# Editing a helical minibinder against Soj

The site on Soj, a bacterial sporulation initiation inhibitor protein, poses a problem of mixed chemistry. Exposed backbone, small polar side chains and charged groups lie close to a hydrophobic patch. A binder has to cover that patch while supplying partners for the polar groups it takes away from water.

Target sequence: MPRIAVSSFKGGTAKTSTSLHLGAALAKFHQQKVLLIDFDAQANLTAGLGYDPDAQDSIASVLQGTKDIHEVILPSGIANLDLIPADTYLERVEVRGALAADRYSHERLKQTLNLLQYDTIIIDTPPSLCWLTESALIAADYSLVCVSPEFYSIKGLQRLSEFMQSIADRHSLQVLGVALSFWNPRGKSNQAFLEIIESTFPGKMLQTKVRRDISVSEASIFGKPLFEIAPKSRASEDYISLTKELLTRM

Starting binder, 65 residues: GDEELIEFLEEALKKVDAMSDSEAQQMERFIRRQYRKRMAENGSINKKLYDAMVALMAELEFKLQ

The predicted pose of the binder on its target:
């Protein structure tokens, strides 16, 4: 059962859209039973699937010990795709995790996920190098790194690479790939950006790039996956192709 | 009214870069709530209002995701 942590060092990388649409594509086009876990206190994945983050128990309830993980699983609106939502109580989980001296506190998510039976679990992480992100990477088999050409930082990418390597030295984590989003094929700085990605994550850059598409934002307003709202859009094509490419690497 | 909301969204669009992450997230929730309210009450939404919602949502998601 592969577990994929979708990660980035900053916002503006389409991390949450990638998490949602990878999971939806696996469920819809590859007949997998998939679980999405919103592991960001901002709860963008939860909101993007039409849930009010303040209205139900979340993964925070599980990590705080007040709910069993099976009690917080929600339908996503796509067959075979389920969601564990986030809420703002994840901020408290982050703070307590970061302050804890317990060397096994980072493994709590991993242990809880061992109770589940899915073909794939996808964890949408915060867009920062924090305790929640570390906890998700420890729980995962693969990391999918999200980047975009609109704004990037050599130091930020290097920090992310070093962060993941420090975890891979002690845990079973592999970088599945680096997914480029908000791609404009006519971008003048594209080559320099691609060279920075390749030097930071040698051999991990995915061939499929996800183009910016207003249909993604329309789907988000509806609270539904893109494949239901705009199945023939360029972003739909790109996410379908991205999913096929990722499957060849697992 | 819709005209006042359109002006609010257009003004917010100019200020996205200056928003905190918390402010941007609250705006996303507000947009979704306003969309759902109009669809539940009317079964439709003013096209200019919808276009303003989509434009702002795209910039907020770019900032946050």

In the starting design, the binder's second helix ran past the target's Q42, A47 and P53. Its third helix lay along the target's S217 to F222, and its C-terminus reached the target's G12 to S17. Each edit was made to the parent, meaning the best design up to that point. All structures and effects here were computed rather than measured, and real binding may differ.

## Q25N

Q25N was predicted to improve binding. In the binder's second helix, glutamine had hydrogen-bonded to the backbone of target Q42. Asparagine stayed against that residue but bonded to its side chain, and binder Q65 gained a backbone bond to target G12. The shorter amide may have suited the spacing better. This design became the parent.

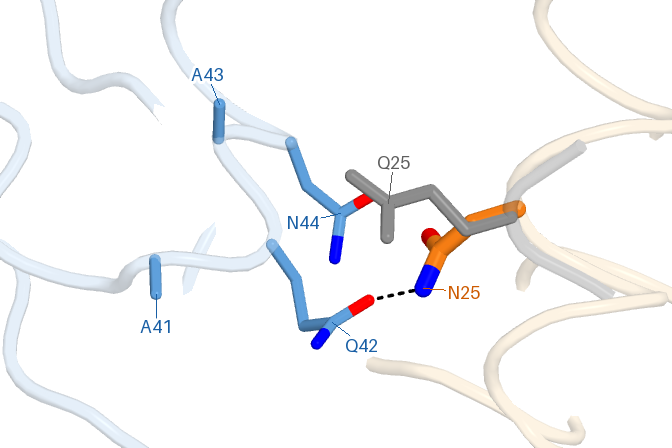
Q25N beside target Q42 and N44, with the old side chain gray, the new one orange and target residues blue. Only one of the repeated predictions is pictured each time, with dashes for its possible hydrogen bonds; the text counts only contacts that most of the models share.

## N25Q + M57Q

Together, N25Q + M57Q were predicted to impair binding. Restoring glutamine at 25 lost the hydrogen bond to target Q42. In the third helix, Q57 touched target S217 and I221 as methionine had. An amide beside isoleucine may be unfavorable, but the reversion alone could explain the decline. The parent was retained.

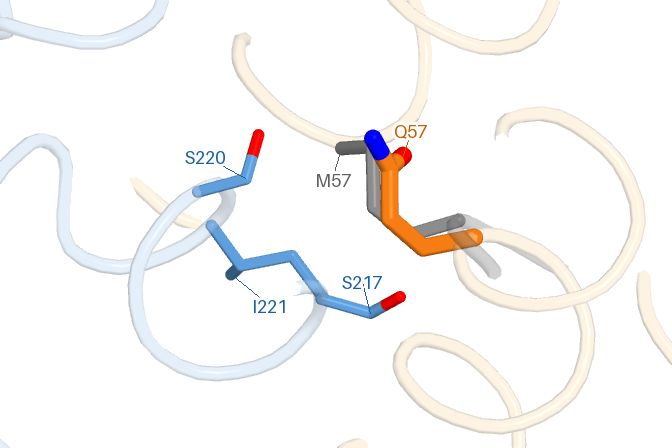
M57Q near target S217, S220 and I221.

## R29Q + Y35E

Predicted binding was severely impaired by R29Q + Y35E, and the pair was dropped. Binder R29 had bonded to the backbone of target Q42 and rested against P53, whereas glutamine only grazed P53. Binder E35 still met target I221 and F222, but placed a carboxylate where an aromatic ring had covered nonpolar surface. Either edit could have been costly.

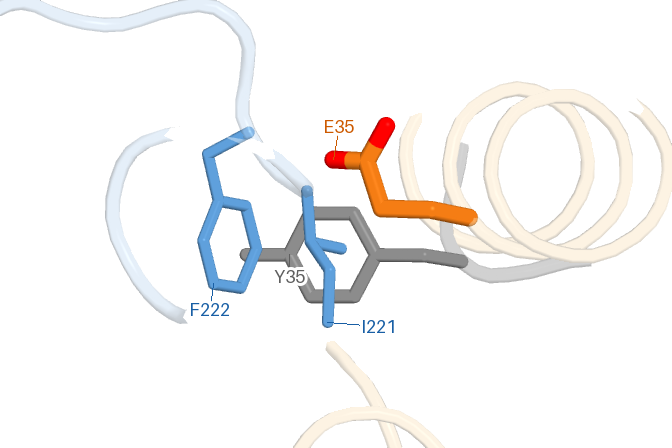
Y35E against target I221 and F222.

## E61Q

The model predicted improved binding for E61Q, which was carried forward. Both side chains, projecting from the third helix, hydrogen-bonded to target S217 and S220, so the contacts did not explain the gain. A neutral amide may simply have cost less to remove from water than a carboxylate.

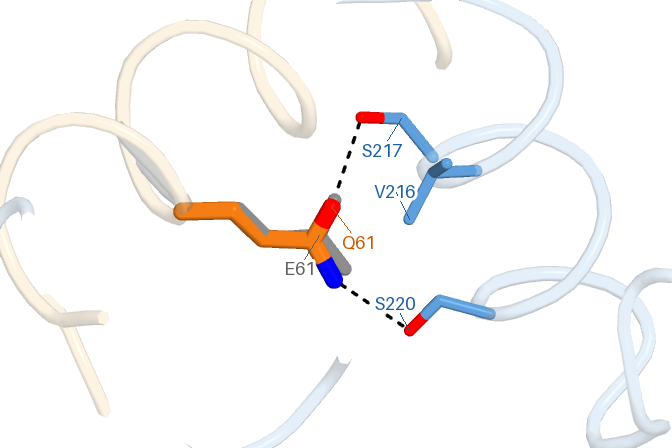
E61Q among target V216, S217 and S220.

## N25S

N25S left predicted binding essentially unchanged. Serine kept the hydrogen bonds that asparagine made to target Q42 and N44 in this parent, although it no longer nestled against Q42, and binder R32 lost contact with target A47. A short polar side chain seemed sufficient here. The parent kept N25.

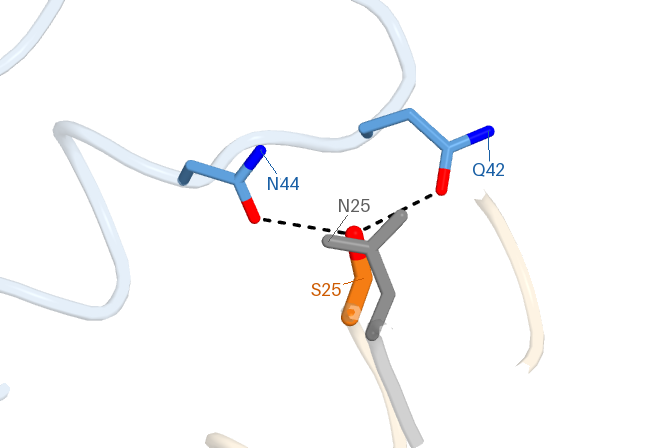
N25S next to target Q42 and N44.

## E59N

With E59N, binding was predicted to be impaired. The third-helix glutamate had formed a salt bridge with target R212, while the shorter, neutral asparagine found no lasting partner. Unlike position 61, this position faced a positive charge, which probably made an acid worthwhile. E59 stayed.

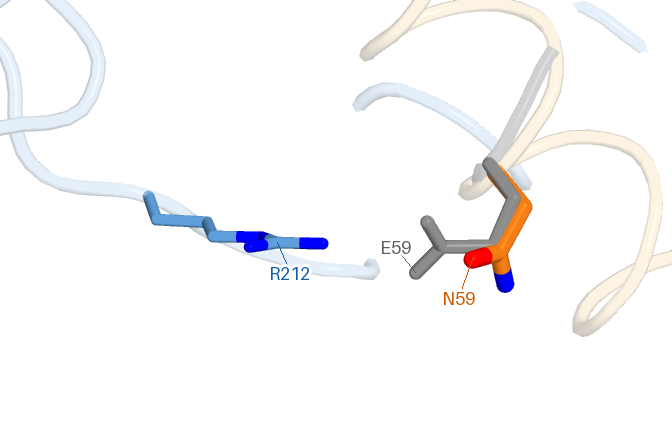
E59N and target R212.

## R32Q + S44T

R32Q + S44T was predicted to improve binding greatly. Binder Q32 preserved arginine's contact with target A47 and its hydrogen bond to the S220 backbone, giving up the bond to that serine's side chain. Binder position 44, in a loop, had no steady target contact before or after.

Binder N25 gained a bond to the backbone of target Q42, and R29 gained a bond to N44 and contact with A47, while binder Q65 loosened from target T13 and T16. A smaller residue at 32 may have let the second helix settle, but neither edit was tested alone. Both entered the new parent.

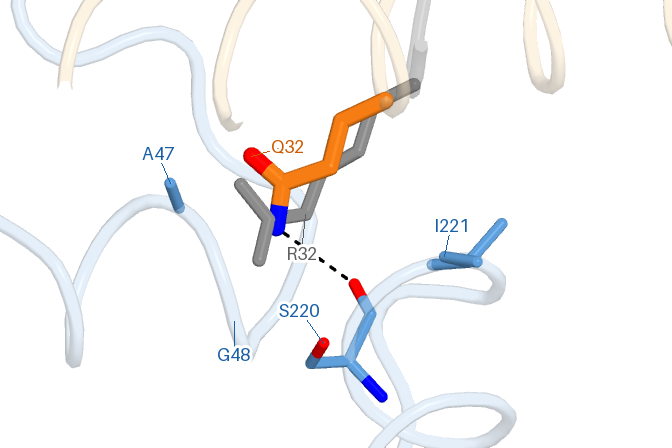
R32Q between target A47, G48, S220 and I221.

## K63F

K63F had no appreciable effect on predicted binding. Near the end of the third helix, lysine had made a backbone hydrogen bond to target G12. Phenylalanine lost it and leaned on target F151 instead, perhaps an even exchange. The edit was not kept.

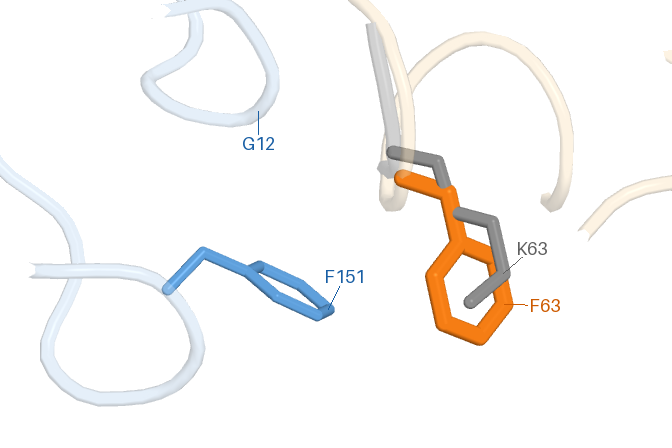
K63F with target G12 and F151.

## E28I + R29E

For E28I + R29E, the prediction was sharply impaired binding. The binder could no longer be placed reliably, so new contacts could not be assigned. Binder E28 had only brushed target N44, whereas R29 had bonded to N44 and the Q42 backbone and lain against A47 and P53. Replacing a hydrogen-bond donor with an acid was a plausible cause, though E28I may have contributed. The parent stood.

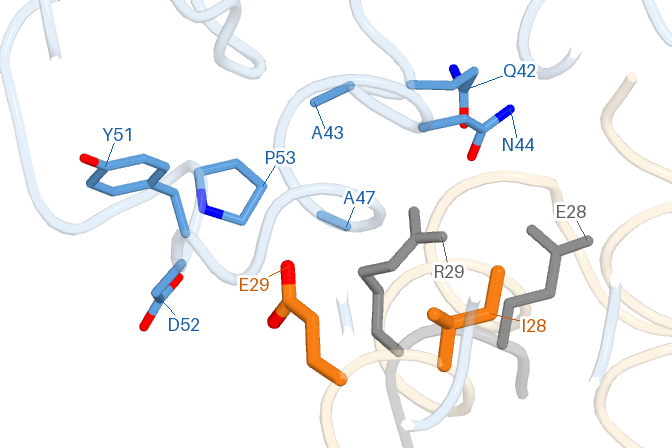
E28I + R29E near target Q42, N44, A47 and P53.

## Q61L

Q61L was predicted to impair binding heavily and was discarded. Leucine fitted against target V216, S217 and S220 but could not hydrogen-bond to the serines as glutamine had. Binder N25, R29 and R36 also lost hydrogen bonds, although contacts appeared elsewhere. Covering the serine hydroxyls without offering a partner probably outweighed the added nonpolar contact.

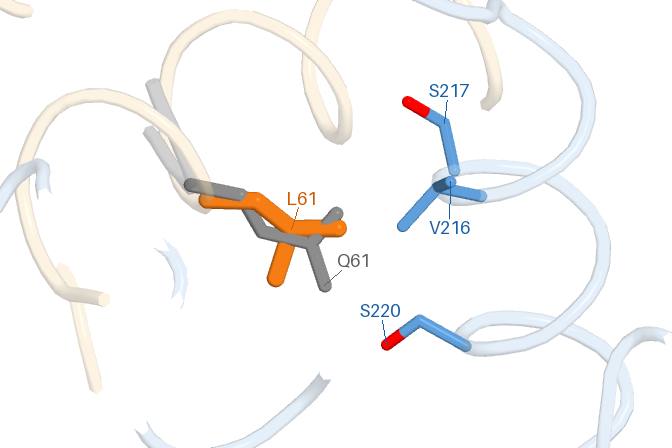
Q61L beside target V216, S217 and S220.

## Y35F + F62L

Predicted binding held about level with Y35F + F62L. Binder F35 kept tyrosine's contacts with target I221 and F222, suggesting that the hydroxyl was dispensable. Binder F62 had touched target E150, F151, F182 and R212, and leucine retained only F182. The binder's E59 salt bridge and K63 backbone bond also disappeared, so the contacts did not explain the neutral result. Neither edit was adopted.

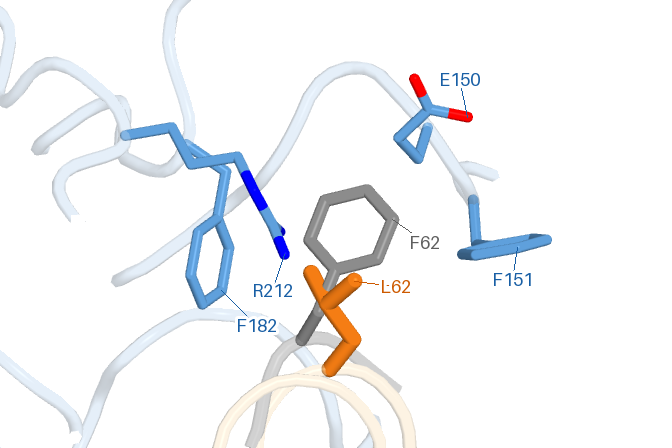
F62L among target E150, F151, F182 and R212.

## Y35V + Q65E

A large impairment of binding was predicted for Y35V + Q65E, so the parent was unchanged. Valine still reached target I221 and F222, with much less surface to offer. At the binder's C-terminus, glutamate lost glutamine's hydrogen bond to target N44 but extended the bonding along the backbone of G12 to S17. Binder Q32 and R36 lost their contacts with target A47. The extra terminal bonds did not rescue the design, and the two effects could not be separated.

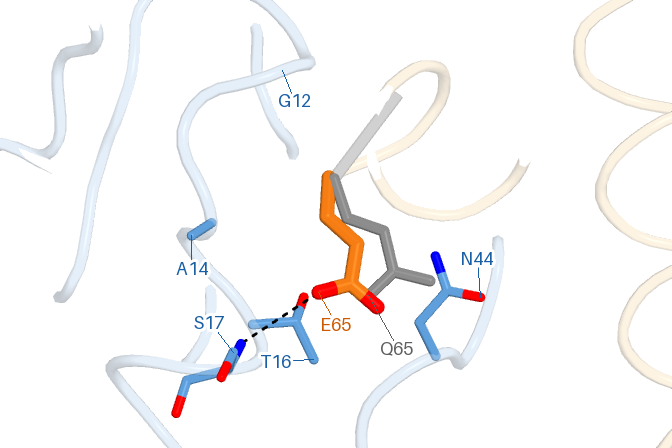
Q65E near target G12, A14, T16, S17 and N44.

## Y50L

Y50L made little difference to predicted binding. In the third helix, tyrosine had hydrogen-bonded to target E218 and touched F222. Leucine kept only the F222 contact, and binder N25 and R36 lost some hydrogen bonds. Nonpolar contact may have been enough at this position. The parent kept Y50.

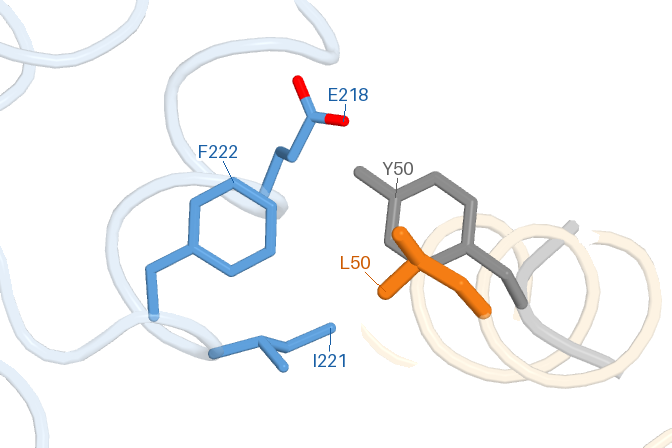
Y50L beside target E218, I221 and F222.

## R29K + L64I

The pair R29K + L64I was predicted to bind about as well as the parent, and was not carried forward. Lysine reproduced arginine's bonds to target N44 and the Q42 backbone and its contact with A47, but lost P53. Binder N25 lost its bonds to Q42. At binder position 64, either residue only skimmed target G11 and G12. The result was consistent with a long, positive donor serving at 29.

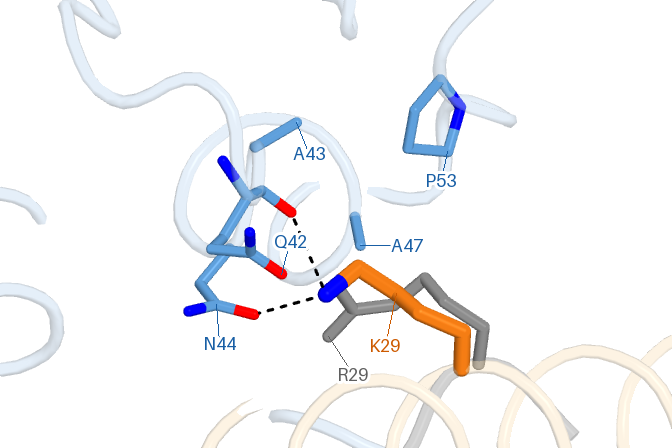
R29K facing target Q42, N44, A47 and P53.

## Q61W

Binding was predicted to be badly impaired by Q61W. Glutamine had bonded to target S217 and S220, but with tryptophan the model found no dependable arrangement of the complex. The indole was probably too bulky and too poor a partner for the serines. Q61 remained.

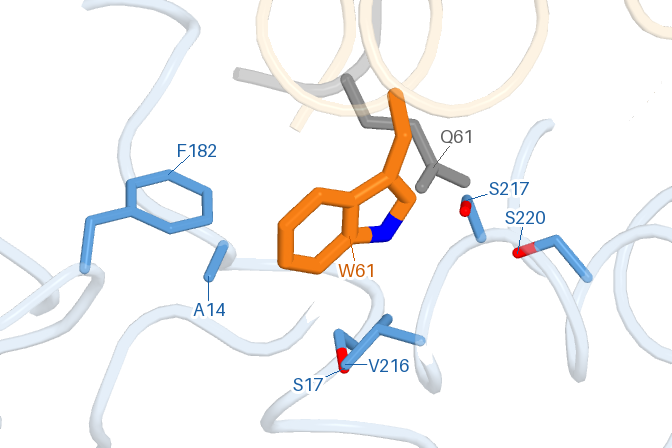
Q61W near target F182, V216, S217 and S220.

## Q32I

Q32I was predicted to impair binding drastically, and it left the binder's position uncertain. Glutamine had touched target A47 while bonding to the S220 backbone. Isoleucine's side chain cannot make that bond, which arginine had also supplied, and its branching may have crowded the interface. The edit was rejected.

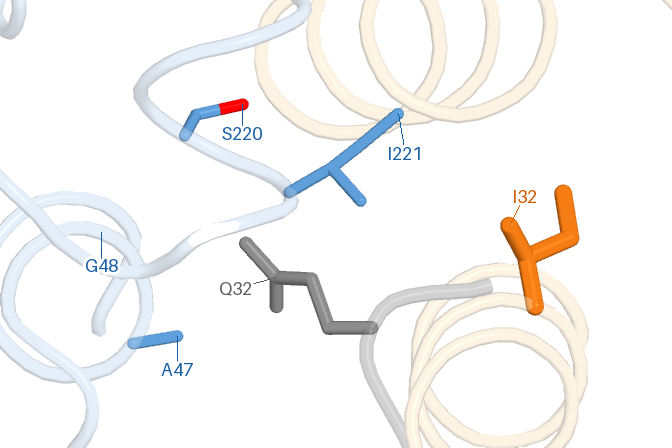
Q32I, laid onto the parent's pose, near target A47, G48, S220 and I221.

## Y35L

Predicted binding was strongly impaired by Y35L, so tyrosine stayed. Leucine still touched target I221 and F222, but the surroundings shifted. Binder N25 and R36 lost bonds to the target backbone and Y50 lost packing against target E218, while Q32 and Q65 gained contacts. Since phenylalanine had been tolerated in a paired edit, a broad, flat ring seemed to matter more than hydrophobicity alone.

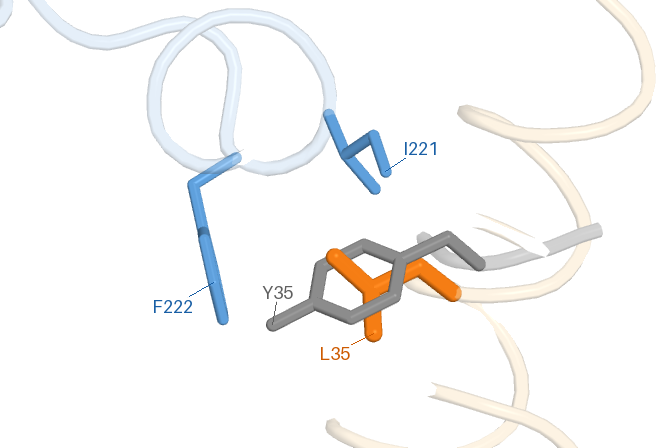
Y35L against target I221 and F222.

## The resulting binder

The best design carried Q25N + R32Q + S44T + E61Q. Its interface was modelled with confidence, and it was predicted to bind far better than the starting design.

Final sequence: GDEELIEFLEEALKKVDAMSDSEANQMERFIQRQYRKRMAENGTINKKLYDAMVALMAELQFKLQ

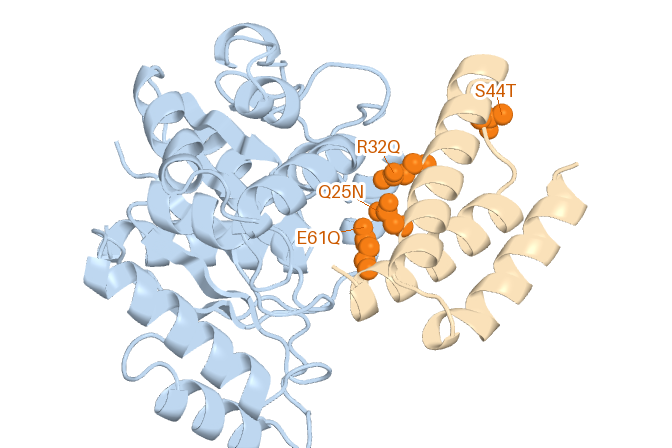
The final complex, with the target pale blue, the binder pale orange and side chains that differ from the start as orange spheres.

## What the target wants

The predictions favored an aromatic ring at binder position 35 over target I221 and F222. Binder I31, V54 and M57 also covered I221, though none was varied alone. Around that patch, they favored well-placed polar groups: glutamine at 61 for target S217 and S220, glutamine at 32 (introduced with S44T) for the S220 backbone, and asparagine or serine at 25 for Q42 and N44.

Charge appeared useful where it had a partner, with glutamate at binder position 59 for target R212 and arginine or lysine at 29 for N44 and the Q42 backbone. Binder R36 and the Q65 backbone supplied further modelled bonds to the target's main chain. Binder positions 50, 62, 63 and 64 tolerated the nonpolar replacements tried, without gain.

The predictions argued against hydrophobic residues at binder positions 32 and 61, a non-aromatic residue at 35, and removing the acid at 59. On the weaker evidence of paired edits, they also disfavored losing the positive charge at 29.